Target, the REM-1 domain of serine/threonine-protein kinase N2 from Danio rerio: NLDFSDTMVQKNLDEIKDQIKREIRKELKIKEGAENLRKVTTDKKSLAYVDNMLKKSNKKVEELHQELQELNAHIVV

Starting nanobody (VHH): QVQLQESGGGLVQPGGSLRLSCAASGFTFREYMINWVRQAPGEGREWVSSISATGSDIYYADSVKGRFTIARDNVKNTLYLLMDSLKSDDTAVYYCARISVYRFRRSRLTISWGQGTQVTVSS

Folding the sequences together gives this model.
Amino acid sequence: NLDFSDTMVQKNLDEIKDQIKREIRKELKIKEGAENLRKVTTDKKSLAYVDNMLKKSNKKVEELHQELQELNAHIVV
Amino acid sequence: QVQLQESGGGLVQPGGSLRLSCAASGFTFREYMINWVRQAPGEGREWVSSISATGSDIYYADSVKGRFTIARDNVKNTLYLLMDSLKSDDTAVYYCARISVYRFRRSRLTISWGQGTQVTVSS
């Protein structure tokens, strides 16, 4: 229906994909920080806190990768 | 709810200038690429220009390069189109548009439009 051509849609999709890629990079840096903290953490309570941070970060990265993969495969309406 | 409201259109002579505005509300404006699209009478919609969320990437259709300038103010949630050296071919209704994806529902691309503002270039 829209003849904005594939140009407008493609530019907007590329922007959305770039935003997701940036979110992934940010989350991976958070994960790296938590992994480094875990290496020097000996207290059991603190280790549990750091492991929970890692679990949340891993889940978010996976969700973001899945979203990016869906956009790369084109959006079904 | 997403709202886009264009203004600034009018009647202008060839060679003249206009500034269009698009006021945005109901979404986090600074997170979205925003687009200008125009529709001349009896024709389909023609993409005019796009600007990235941060304003760092700017794109123009060949028909308007060098004459039109897109800009955004992420504090005021407003998109602009500065139109110089206007020609009769620029006569159209101008719309701003946002494209979004339903991230939790998957697989849906949605376009939100404003009501449009009429630009008429006539001698």

The target site comprised two helical stretches, Thr7 to Glu23 and Leu64 to Leu71, and neighbouring loop residues near both chain ends. Residues are numbered sequentially along each chain, without an antibody numbering scheme. All structures and binding effects described here were computed, and none was measured.

The variant M33E+S52N was predicted to bind more weakly than the starting design. It introduced an acid into CDR1 and an amide into CDR2, but neither nanobody could be placed reliably on the target, so contacts could not explain the decline.

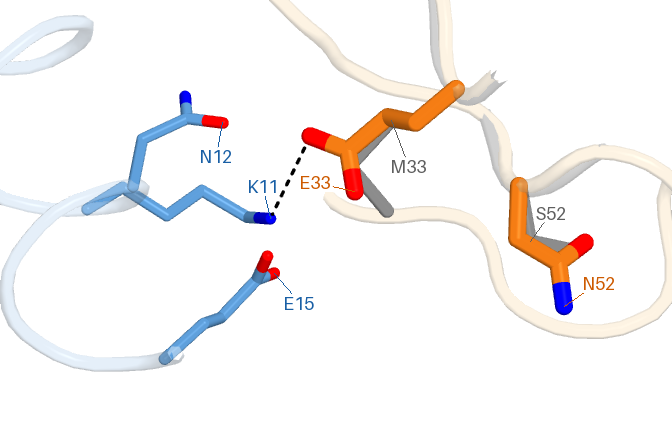
M33E+S52N near target Lys11, Asn12 and Glu15, with the earlier binder overlaid on the new pose (old side chains gray, new ones orange, target residues blue). In every panel, a dashed line is a polar contact in that particular model; the description keeps to bonds found in a majority of the models.

N35I+S107F was also a poorer predicted binder than the start. Polar side chains in CDR1 and CDR3 became larger, hydrophobic ones, and the binding mode remained uncertain.

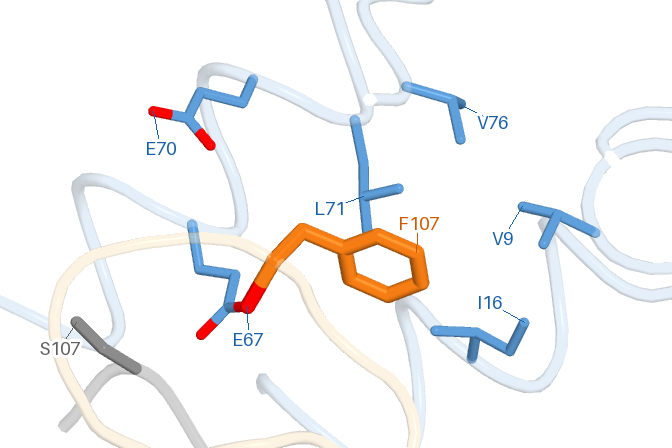
S107F near target Glu70, Leu71 and Val76, with the earlier binder overlaid on the new pose.

M33I+S107L was predicted to be damaging relative to the start. Branched aliphatic side chains in these two loops again gave no dependable geometry to interpret.

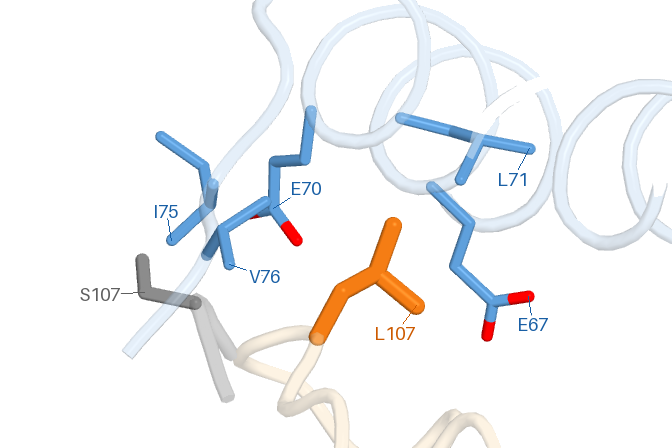
S107L with target Glu67, Glu70, Leu71, Ile75 and Val76.

R30S+S107L was predicted to be neutral. Removing a CDR1 positive charge alongside the leucine replacement left the placement unresolved, and the starting design was retained.

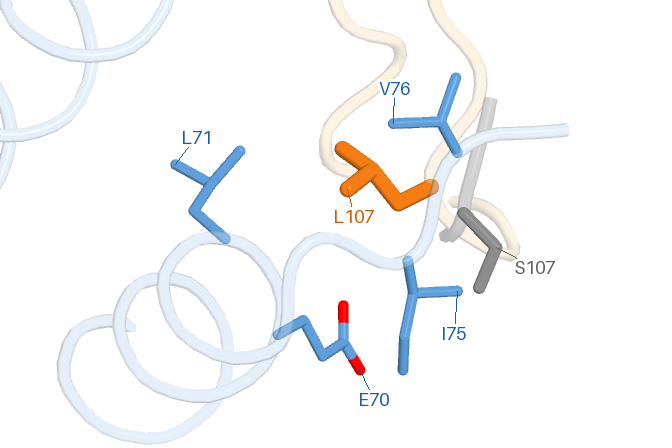
S107L with target Glu70, Leu71, Ile75 and Val76.

I99V+S107L was predicted to be slightly advantageous and became the best design so far. The complex could now be interpreted. In CDR3, Val99 lay against target Met8 and Asn12, while Leu107 met target Glu70 and Leu71 and formed a main-chain hydrogen bond with target Val77. Leucine plausibly suited this partly hydrophobic surface, although its earlier pairings had brought no gain, and neither replacement was tested alone.

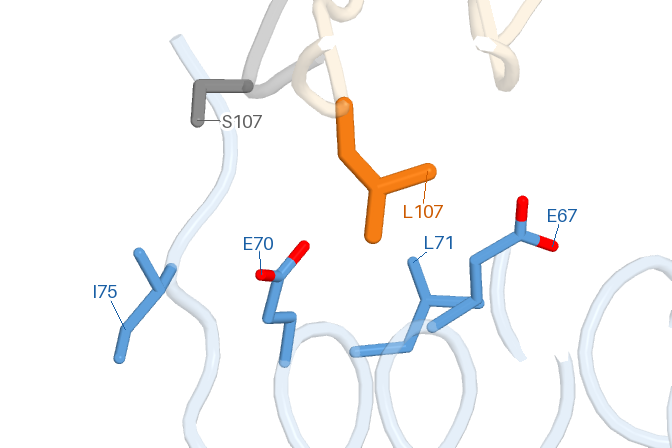
S107L near target Glu67, Glu70, Leu71 and Ile75, with the earlier binder overlaid on the new pose.

On that background, E31D+V99I+L107R was predicted to be tolerated, without a gain, and was not adopted. Asp31 preserved a backbone hydrogen bond to target Gln19, and Ile99 additionally reached target Val9. Arg107 kept the leucine's contacts, adding among others a salt bridge with target Glu70 and a hydrogen bond to the backbone of target Ile75. Binder Ile111 and Trp113, however, lost contact with target Met8, which may have offset these additions.

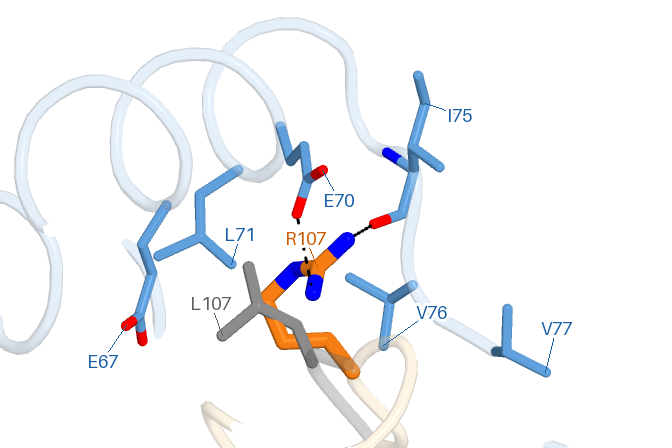
L107R with target Glu67, Glu70, Leu71 and Ile75 to Val77.

S52K+R103N+L109W was likewise predicted to be neutral and was set aside. Lys52 in CDR2 formed salt bridges with target Glu15 and Asp18, where serine had only grazed Glu15. In CDR3, Asn103 gave up the arginine's salt bridges with target Glu23 and Glu67, and Trp109 exchanged target Val76 for Val9. Electrostatic gains and losses may have cancelled, although a shift in the pose complicated this reading.

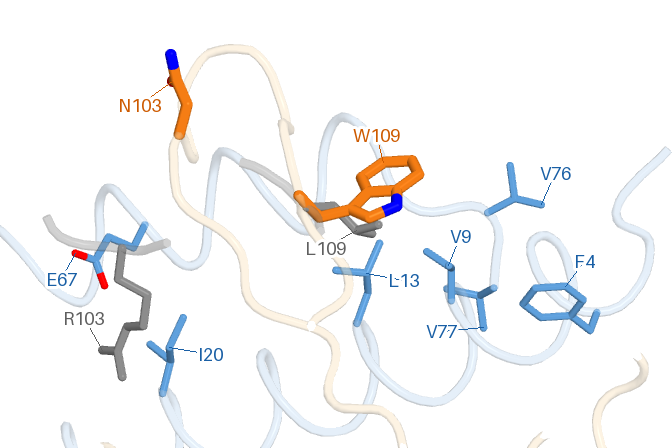
R103N+L109W with target residues including Val9, Leu13, Ile20, Glu67 and Val76.

S52K+A53Y was expected to be a weaker binder than the best design so far. The backbone of binder Ala53 had hydrogen-bonded to target Glu15, whereas the variant could not be positioned reliably. Because Lys52 had been accommodated in the preceding variant, crowding by tyrosine was a possible but unproven cause.

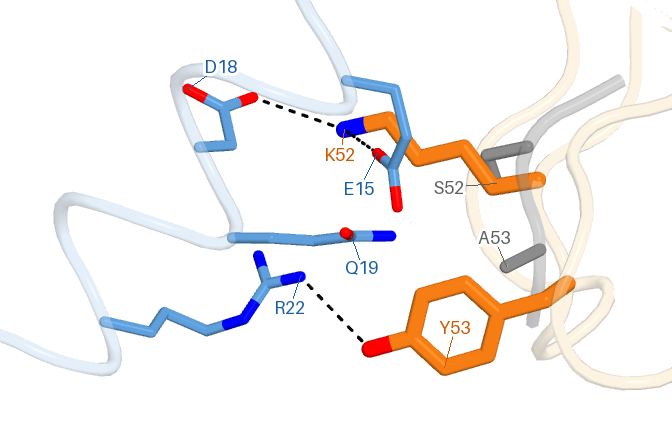
S52K+A53Y with target Glu15, Asp18, Gln19 and Arg22.

D57T+V101L was predicted to bind far more tightly, and both replacements were carried forward. Asp57 in CDR2 had sat near the similarly charged target Glu15, while the neutral Thr57 made no persistent contact. In CDR3, Val101 had touched only target Ile16, and the longer leucine reached both Ile16 and Leu71, spanning the two helices. Relief of repulsion and fuller hydrophobic packing could each have contributed, but were not separated. The gain came despite the loss of several contacts, including the salt bridge from binder Arg103 to target Glu23.

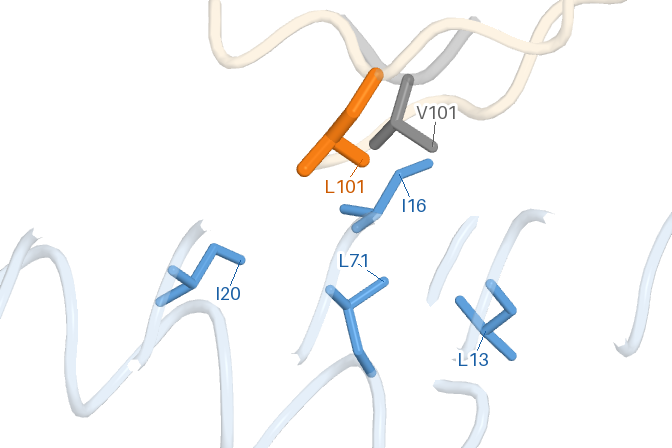
V101L with target Leu13, Ile16, Ile20 and Leu71.

Added to this design, E31N+S56G+F104G was predicted to be slightly beneficial and gave the new best design so far. Asn31 retained the backbone hydrogen bond to target Gln19, and binder positions 56 and 104 had no lasting target contact before or after. Binder Arg103 regained its salt bridge with target Glu23. The benefit may therefore have been indirect, arising from less negative charge facing an acidic target or from the backbone freedom of a glycine next to Arg103.

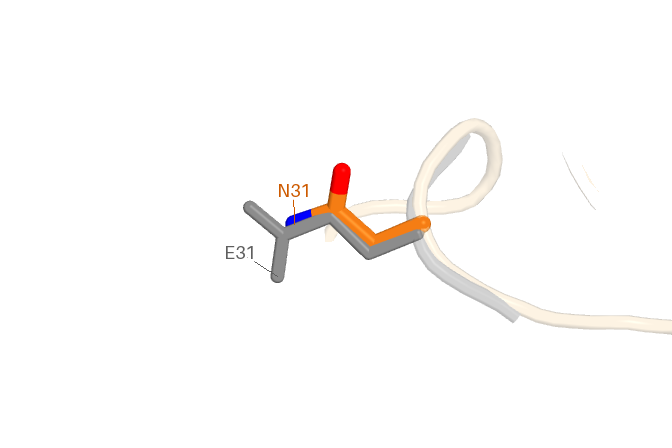
E31N, with no target residue near enough to be drawn.

S52Y+L109Y was a far poorer predicted binder than that design. Tyr52 made new hydrogen bonds to target Asp18 and the backbone of Glu15, while Tyr109 kept target Val76 but traded Leu2 for Val9. Elsewhere, binder Asn31 and Asn35 lost their hydrogen bonds to target Gln19 and Asn12, and binder Leu101 lost target Leu71. The two rings may have displaced the interface, at a cost that new packing around target Phe4 did not repay.

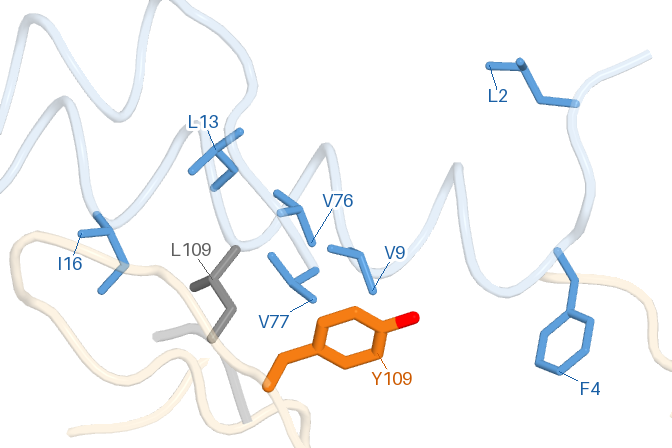
L109Y with target residues including Leu2, Phe4, Val9 and Val76.

T54S+L101V+L107P was predicted to be deleterious. Binder position 54 had no stable target contact with either side chain. Shortening residue 101 removed its contact with target Leu71. Pro107 stayed against that leucine but lost the main-chain hydrogen bond with target Val77, consistent with proline's restricted backbone and missing amide hydrogen. Either loss could have mattered.

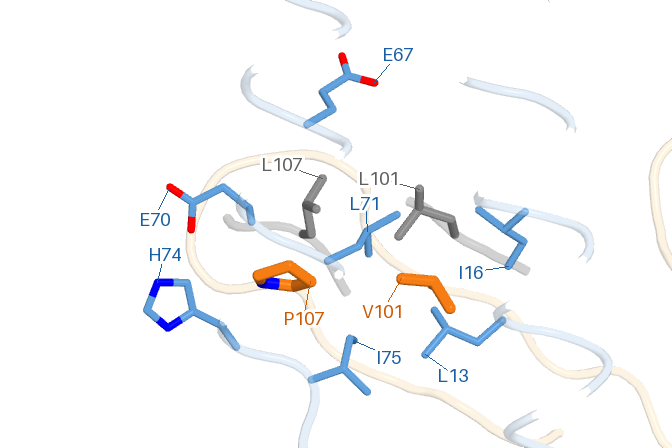
L101V+L107P with target residues including Ile16, Glu70, Leu71 and Ile75.

Y102D+L109V was predicted to bind more weakly than the best design so far. Neither side chain at binder position 102 engaged the target consistently, although aspartate added negative charge to a loop facing glutamates. The smaller Val109 retained target Val76 but no longer reached Leu2. Binder Leu107 also lost target Leu71 and Val76, and Arg103 its bridge to target Glu23, suggesting a general loosening of CDR3.

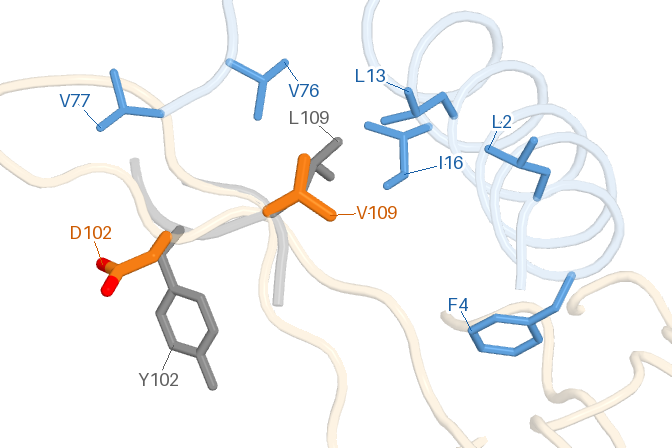
Y102D+L109V with target residues including Leu2, Phe4, Leu13 and Val76.

N31H+R103H+R108Y was expected to be a weaker binder as well. His31 kept the backbone bond to target Gln19, and Tyr108 rested on target Val77 as arginine had. His103 hydrogen-bonded to target Glu67, in place of salt bridges with both Glu23 and Glu67. The shorter, mostly uncharged histidine probably suited this acidic pair less well, although binder Leu101 also lost contact with target Ile16.

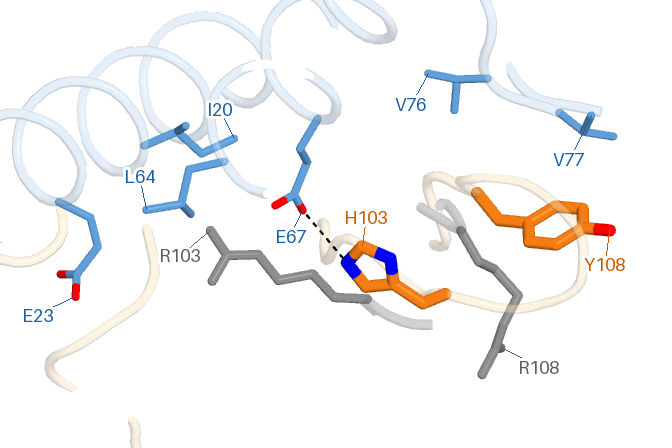
R103H+R108Y with target residues including Glu23, Glu67, Val76 and Val77.

The best design overall carried E31N+S56G+D57T+I99V+V101L+F104G+S107L. It was a far better predicted binder than the start, and its interface was modelled with moderate confidence.

Final nanobody: QVQLQESGGGLVQPGGSLRLSCAASGFTFRNYMINWVRQAPGEGREWVSSISATGGTIYYADSVKGRFTIARDNVKNTLYLLMDSLKSDDTAVYYCARVSLYRGRRLRLTISWGQGTQVTVSS

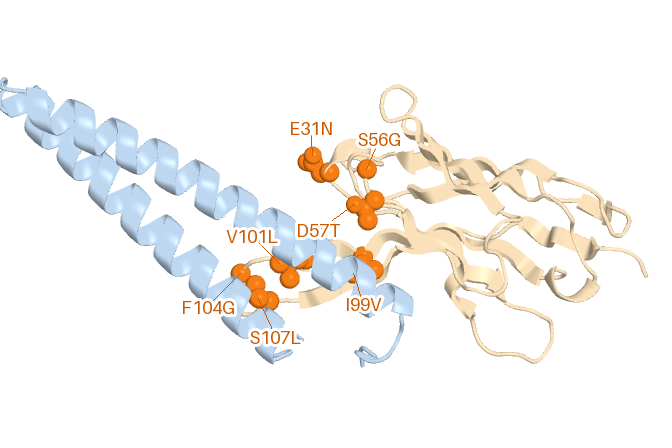
The final complex, with the target pale blue, the binder pale orange and side chains differing from the start as orange spheres.

Overall, the predictions favored aliphatic CDR3 side chains matched in length to the target's hydrophobic surface. Binder Leu101 spanned target Ile16 and Leu71, and Leu109 reached target Leu2 and Val76. Position 107 accommodated leucine or arginine, both of which contacted target Leu71 and preserved the main-chain bond with Val77. Around target Met8, binder Asn35, Trp47, Ile111 and Trp113 supplied further packing, while binder Met33, Asn35 and Val99 engaged target Asn12.

Opposite the target's acids, the predictions favored a long, positive side chain at binder position 103, within reach of target Glu23 and Glu67, and an uncharged residue at position 57, where aspartate had approached target Glu15. Binder features to avoid, tentatively because each came with other replacements, were proline at 107, valine at 101 or 109, aspartate at 102, histidine at 103, and tyrosine at 52, 53 or 109. Added contacts often brought no predicted benefit when established ones were lost elsewhere.